# Mutating a nanobody against a Sphingomonadales response regulator

The target is a DNA-binding response regulator from Sphingomonadales, or possibly one domain of it.

Target sequence: MSTHHRILIVDDHPITQSGLRLLFAGQERFLVVGTLDRGATVNAFVQSQPVDLVILDLNMPDVRGINVLAEIIGSRDMTVIILTGETHYGEVDYALKLGARAVVSKADPPREILAACDAALAGDIYISPHMREALGKYRQPPVTLSSRQMAILHYLAQGESNKEIAYRLSIAQPTVSFHIAELRRKLDVTHNRKIVDRAHELNLL

Starting nanobody, numbered sequentially along the chain: QLQLVESGGGLVQAGGSMRLSCAASRNISDMRAGWHRQAPGKQRELVAKIFDSKPFTADSVKGRFTISRDNTKNTVYLQMNSLKVEDTAVYYCAAFDFEDLEWYWGQGTQVTVSS

In silico complex, binder last:
Amino acid sequence: MSTHHRILIVDDHPITQSGLRLLFAGQERFLVVGTLDRGATVNAFVQSQPVDLVILDLNMPDVRGINVLAEIIGSRDMTVIILTGETHYGEVDYALKLGARAVVSKADPPREILAACDAALAGDIYISPHMREALGKYRQPPVTLSSRQMAILHYLAQGESNKEIAYRLSIAQPTVSFHIAELRRKLDVTHNRKIVDRAHELNLL
Amino acid sequence: QLQLVESGGGLVQAGGSMRLSCAASRNISDMRAGWHRQAPGKQRELVAKIFDSKPFTADSVKGRFTISRDNTKNTVYLQMNSLKVEDTAVYYCAAFDFEDLEWYWGQGTQVTVSS
Repeated sequence: MSTHHRILIVDDHPITQSGLRLLFAGQERFLVVGTLDRGATVNAFVQSQPVDLVILDLNMPDVRGINVLAEIIGSRDMTVIILTGETHYGEVDYALKLGARAVVSKADPPREILAACDAALAGDIYISPHMREALGKYRQPPVTLSSRQMAILHYLAQGESNKEIAYRLSIAQPTVSFHIAELRRKLDVTHNRKIVDRAHELNLL
Repeated sequence: QLQLVESGGGLVQAGGSMRLSCAASRNISDMRAGWHRQAPGKQRELVAKIFDSKPFTADSVKGRFTISRDNTKNTVYLQMNSLKVEDTAVYYCAAFDFEDLEWYWGQGTQVTVSS
């Protein structure tokens, strides 16, 4: 076994490459074994010498980084960290499902890259704070509920039935049912029983 | 909310076998499921994981431990063979949900391997 984790950096920006080399130079447990500025050469590199971890930018000029990821994970279960800007969030979601073990934003503090490396090498999945926030906004835009819908949601959270809610709000039961259907649509759930849980996830309760 | 409940732990002789089970409160077939362990005074470490029917086991238990899942029961298993005293730890079931980007953890079950 190596006494270092061997890191390949794949990013077409020289400033990013230099910043990452400096970051890892201060860390005895890591050794940068290469930097590549084109995606097409990545698979040949990892097949020609030992690499424990790849830091991969999804935005490269020659090929889509997501295709590079699929190639190197599919052949050898490579540990891959996505380091990218705040674009292509759909590709970031897909990268995680393909088997990327971490996602870090270029806007994150450099220490997040080190944390991502440690977690990924341990077999965990790491998503940096900036990437978590950005993916949250991408996936789930803000939801606006009417005052009546907020009131109905409040009583649903207390476990009240449609009949009880209708009584509390002095409205007809079919009106309650209509608003609950709107809550399902706005909260993107298919069953009434999920409304309250989803509302908690979105900080509406 | 997702709840994970481990079972099957206990005391076993070195060289013996044990199967841990993790029952999930809802469908987790689209999540990365796994087992981690924490020995006294040690950091928690990954033991095995499974996603999209692709298992992985840590080098320290490779060839001895096998992860599997039963999609019809929302249950994840860890088969542990050729147990060693070093395997003594609290074993935690964990799942990563790609939809909310959160880890969910069980309470843990003690596995004690006696010589």

All structures and binding outcomes here are computed predictions, and none has been measured.

## CDR3 and the target surface from Leu96 to Arg139

Round 1 makes F98I in the starting nanobody, which serves as the first reference, meaning the best design so far. The binder's Phe98 rests against target Leu96 and Lys97, and its backbone hydrogen-bonds to target Arg139. Set against the reference, the F98I variant is predicted to be a far weaker binder. No reliable pose emerges, so its contacts cannot be read. Isoleucine is hydrophobic too, which suggests that the flat shape of the ring matters. Phe98 stays.

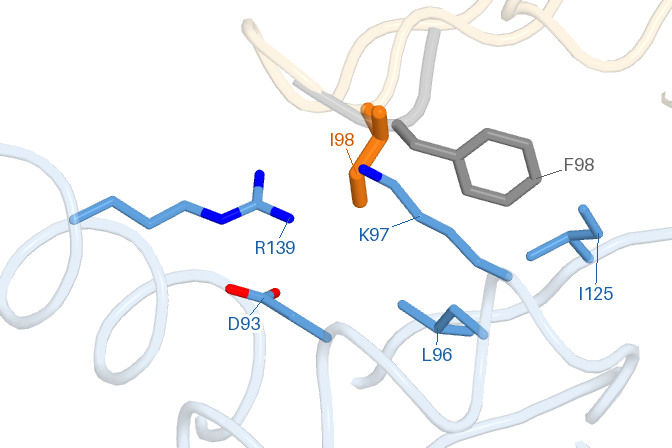
F98I is laid onto the earlier design's pose near target Leu96, Lys97 and Arg139, with the old side chain gray, the new one orange and target residues blue. Each close-up shows one of several predicted models, with close polar atoms joined by dashes; the discussion ignores those that don't recur across predictions.

Round 2 tries W103Y. The binder's Trp103 lies against target Asp124 and Ile125 and hydrogen-bonds to the Ile125 backbone. Carrying W103Y, the binder improves on the reference in predicted binding. Tyr103 covers the same two residues, without the hydrogen bond in this model, and binder His36 gains a contact with target Gly123. The smaller ring may let the nanobody settle more closely against this loop. The variant becomes the reference.

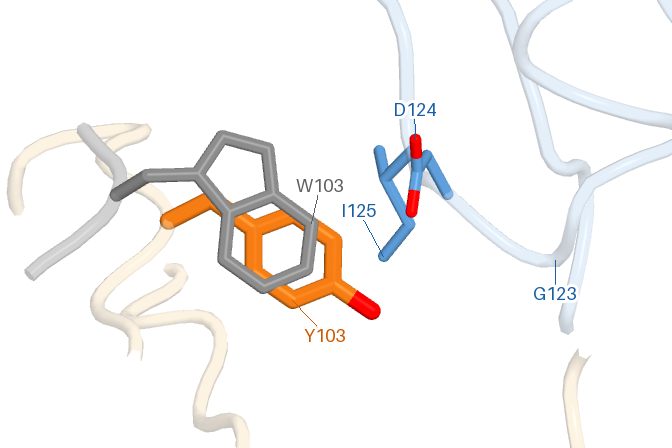
W103Y is shown with target Gly123, Asp124 and Ile125.

Round 3 combines D97Q/D100Y/L101G. In the binder, Asp97 has no steady partner and Asp100 only grazes target Arg132, while Leu101 nestles against target Ile127, Leu135 and Arg139 and hydrogen-bonds to Arg132 through its backbone. Once these mutations are introduced, the nanobody becomes a far weaker binder in the model. It cannot be placed on the target with confidence. Glycine removes a well-packed hydrophobic side chain and loosens the loop, a plausible cause, but the three effects cannot be separated. All are dropped.

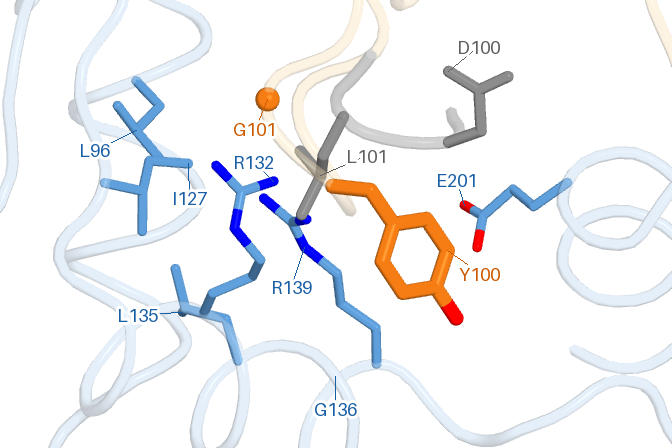
L101G and D100Y are shown with target Ile127, Arg132, Leu135 and Arg139.

Round 4 makes D100V alone, replacing the binder aspartate that grazes target Arg132. What D100V does, basically, is leave predicted binding about where it was. Val100 brushes target Arg132 and Arg139, so the position probably lies too near the edge for its charge to count for much. The reference keeps Asp100.

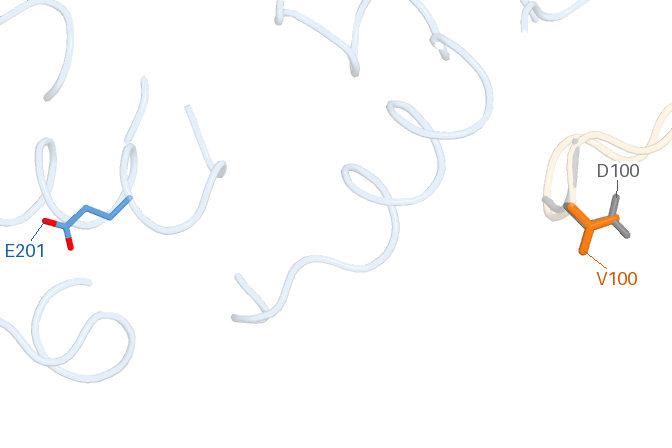
D100V is shown with target Glu201.

## Around target Asp77, Ile125 and Arg101

Round 5 moves to CDR2 with F56S. The binder's Phe56 presses against target Asp77. The F56S variant, compared with the reference, is a stronger predicted binder. Ser56 hydrogen-bonds to Asp77, and a small hydroxyl donor probably suits that carboxylate better than a bulky nonpolar ring does. The reference now carries W103Y and F56S.

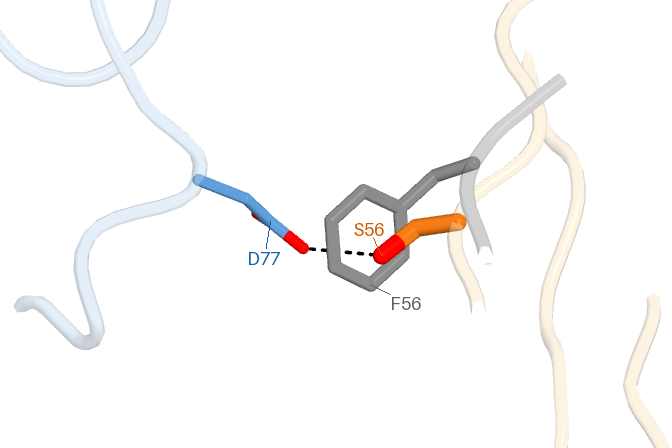
F56S is shown with target Asp77.

Round 6 tests F96Y in CDR3, where the binder's Phe96 leans on target Ile125. With F96Y, the binder is impaired in modelled binding relative to the reference. Tyr96 still leans on Ile125, so the contacts do not explain the loss. One possibility is that the added hydroxyl enters a nonpolar spot with no hydrogen-bonding partner. Phe96 is retained.

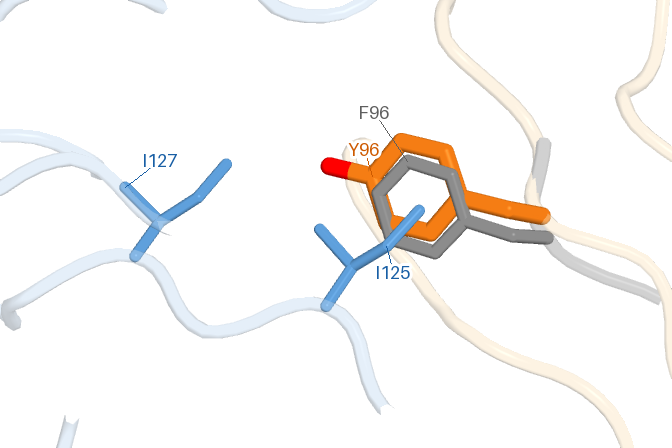
F96Y is shown with target Ile125 and Ile127.

Round 7 brings together K49N/S56H/F98M. Binder Lys49 forms a salt bridge with target Asp77 but also sits near the like charge of target Arg101. Binder Ser56 bonds to Asp77, and binder Phe98 meets target Leu96, Lys97 and Arg139. Once the three are in place, the nanobody is predicted to bind far more weakly.

Asn49 loses the salt bridge and only skims target Gly123, His56 hydrogen-bonds to both Asp77 and Arg101, and Met98 keeps the partners of the old ring. Binder Arg32 also loses its hydrogen bond to the Gly123 backbone. The lost polar contacts or the missing ring could be responsible, but no single mutation can be blamed. None is kept.

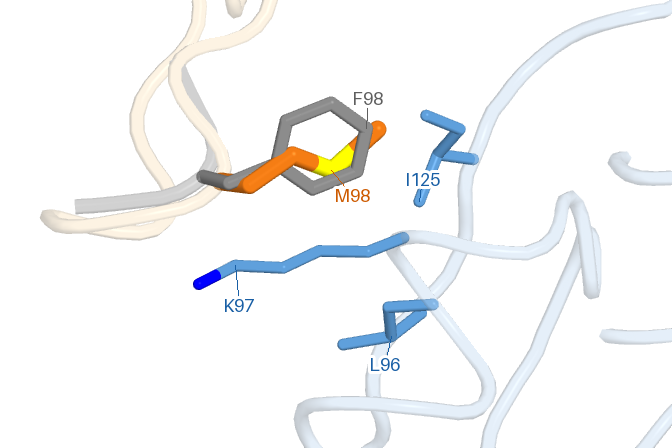
F98M is shown with target Leu96, Lys97 and Ile125.

## The helical contacts at target Arg139 and Lys97

Round 8 makes E99D. The binder's Glu99 hydrogen-bonds to target Arg139 through its backbone. In essence, E99D leaves computed binding as it was. Asp99 makes the same bond, presumably because a backbone contact depends little on side-chain length. The reference keeps Glu99.

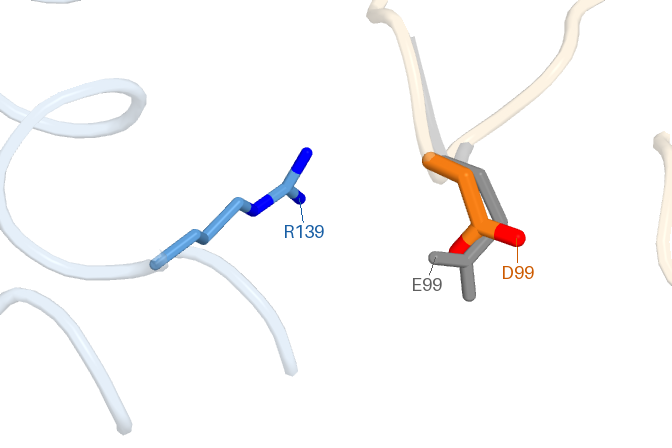
E99D is shown with target Arg139.

Round 9 tries F51Y in CDR2, where the binder's Phe51 lies along target Lys97. Set against the reference, the F51Y variant is predicted to be a roughly equivalent binder. Tyr51 lies along Lys97 as well. The ring seems to supply the contact, and a hydroxyl is tolerated here, unlike at binder position 96. Phe51 stays.

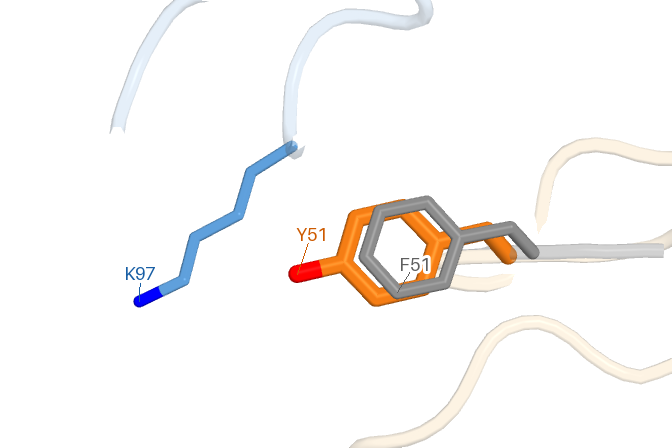
F51Y is shown with target Lys97.

## CDR1 and CDR3 at target Arg101, Leu96 and Lys97

Round 10 introduces R32W in CDR1. The binder's Arg32 hydrogen-bonds to the backbone of target Gly123 and touches target Ile125, while sitting close to the positive charge of target Arg101. Carrying R32W, the binder is greatly impaired in predicted binding. Trp32 rests on Arg101 and Ile125, and the hydrogen bond is gone. Removing the repulsion is apparently not enough when a bulky ring replaces a polar contact. The mutation is discarded.

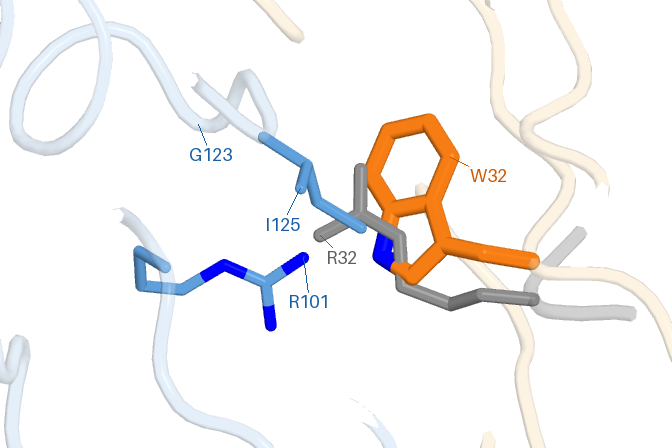
R32W is shown with target Arg101, Gly123 and Ile125.

Round 11 makes F98V, replacing the binder residue that covers target Leu96 and Lys97 and bonds to target Arg139. Once F98V is introduced, the nanobody becomes a far weaker predicted binder. As with isoleucine, the model finds no dependable pose. Both side chains branch next to the backbone, and probably neither can span the surface that the ring covers. The reference is unchanged.

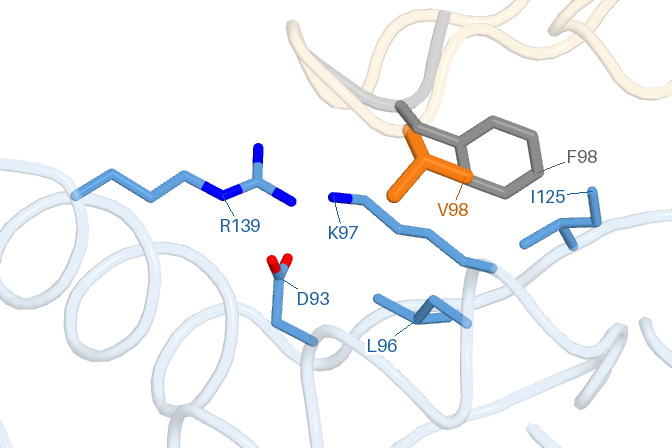
F98V is laid onto the earlier design's pose near target Leu96, Lys97, Ile125 and Arg139.

Round 12 combines R32E/E99D/D100V. Binder Arg32 contacts target Gly123 and Ile125 beside target Arg101, while binder Glu99 bonds to target Arg139 and binder Asp100 grazes target Arg132. What this set does, basically, is boost predicted binding by a large margin.

Glu32 forms a salt bridge with Arg101, Asp99 keeps the backbone bond, and Val100 remains peripheral. Elsewhere, binder Lys49 gives up its salt bridge with target Asp77 and settles against Arg101, and binder Phe98 now reaches Ile125. E99D and D100V each changed little alone, which points to the charge reversal at position 32, where repulsion becomes attraction. R32E is not tested by itself, however, so a joint effect remains possible. All three mutations enter the reference.

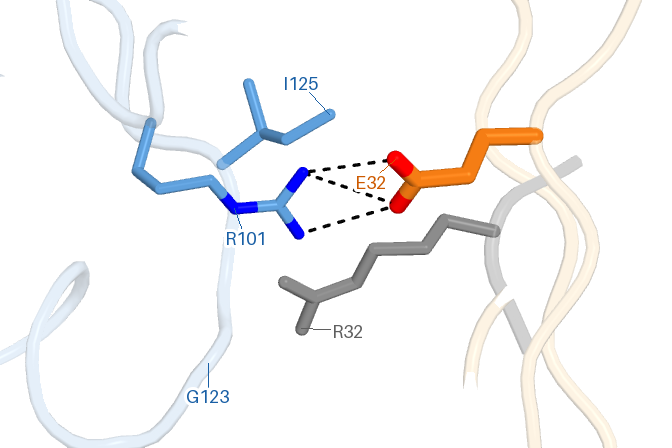
R32E is shown with target Arg101, Gly123 and Ile125.

## The CDR3 rings beside target Ile125

Round 13 tests Y103K. In the current reference, binder Tyr103 covers target Asp124 and Ile125 and also hydrogen-bonds to the Ile125 backbone. The Y103K variant is a weaker binder than the reference in the model. Lys103 forms a salt bridge with Asp124, but the ring's contacts disappear, and the binder's framework Arg44 loses its own bridge to Asp124. The lysine appears to replace an existing charge pair at the cost of packing. Tyr103 stays.

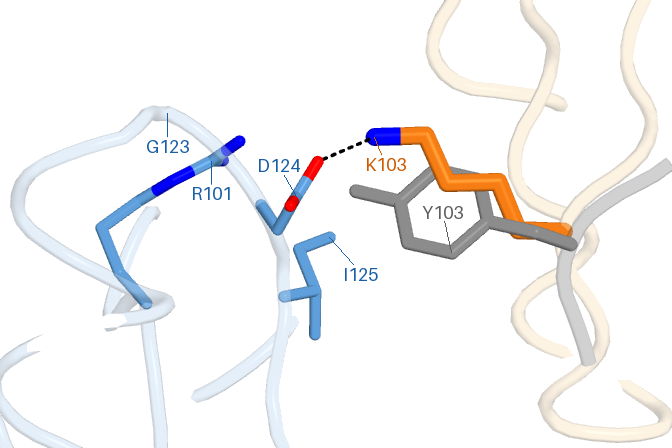
Y103K is shown with target Arg101, Gly123, Asp124 and Ile125.

Round 14 makes F98W. The binder's Phe98 now touches target Leu96, Lys97 and Ile125, with its backbone bonded to target Arg139. With F98W, the binder falls behind the reference in predicted binding. Trp98 keeps all those partners, but the neighboring binder Asp99 loses its backbone bond to Arg139, perhaps because the larger ring shifts the loop. The loss is smaller than with isoleucine or valine, consistent with a site that prefers a ring of phenylalanine's size. Phe98 is kept.

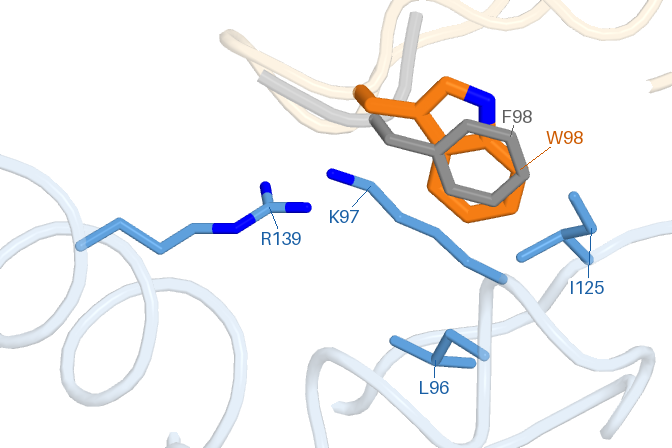
F98W is shown with target Leu96, Lys97, Ile125 and Arg139.

## The polar contacts at target Asp77 and Arg101

Round 15 combines E32Q/S56N/T57Y. Binder Glu32 pairs with target Arg101, binder Ser56 bonds to target Asp77, and binder Thr57 has no steady contact. Once these are introduced, the nanobody is expected to bind more weakly. Gln32 loses the salt bridge and only brushes target Ile125, Asn56 both bonds to and presses on Asp77, and Tyr57 finds no lasting partner. Binder Arg44 also loses its bridge to target Asp124, and binder Lys49 its packing against Arg101. The loss fits a need for negative charge at position 32, although this round does not isolate it. The mutations are dropped.

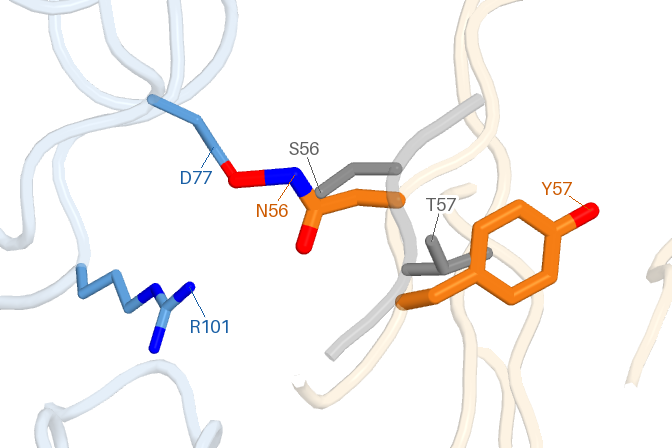
S56N and T57Y are shown with target Asp77 and Arg101.

## The whole interface

The best design overall is the reference from round 12, carrying R32E/F56S/E99D/D100V/W103Y. It is predicted to bind far better than the starting nanobody, and its interface is modelled with confidence.

Final sequence: QLQLVESGGGLVQAGGSMRLSCAASRNISDMEAGWHRQAPGKQRELVAKIFDSKPSTADSVKGRFTISRDNTKNTVYLQMNSLKVEDTAVYYCAAFDFDVLEYYWGQGTQVTVSS

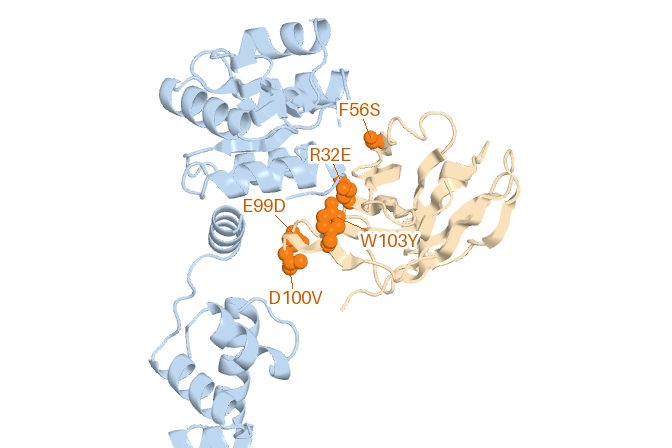
The final complex is shown with the target pale blue, the binder pale orange and the side chains that differ from the start as orange spheres.

Against this target, the predictions favor a CDR3 with closely fitted nonpolar side chains: Phe98 on target Leu96, Lys97 and Ile125, Phe96 on Ile125, and Tyr103 over target Asp124 and Ile125. Binder Leu101, against target Ile127 and Leu135, probably belongs with them, though it is changed only in combination. Around this core, they favor polar groups that complement the target's charges: glutamate at binder position 32 for Arg101, a small donor such as serine at 56 for Asp77, and the framework's Arg44 left paired with Asp124. Binder positions 51, 99 and 100 tolerate the single mutations tried.

The predictions disfavor a branched aliphatic side chain or a larger ring at binder position 98, a hydroxyl on the ring at 96, lysine at 103, and tryptophan or, probably, a positive charge at 32.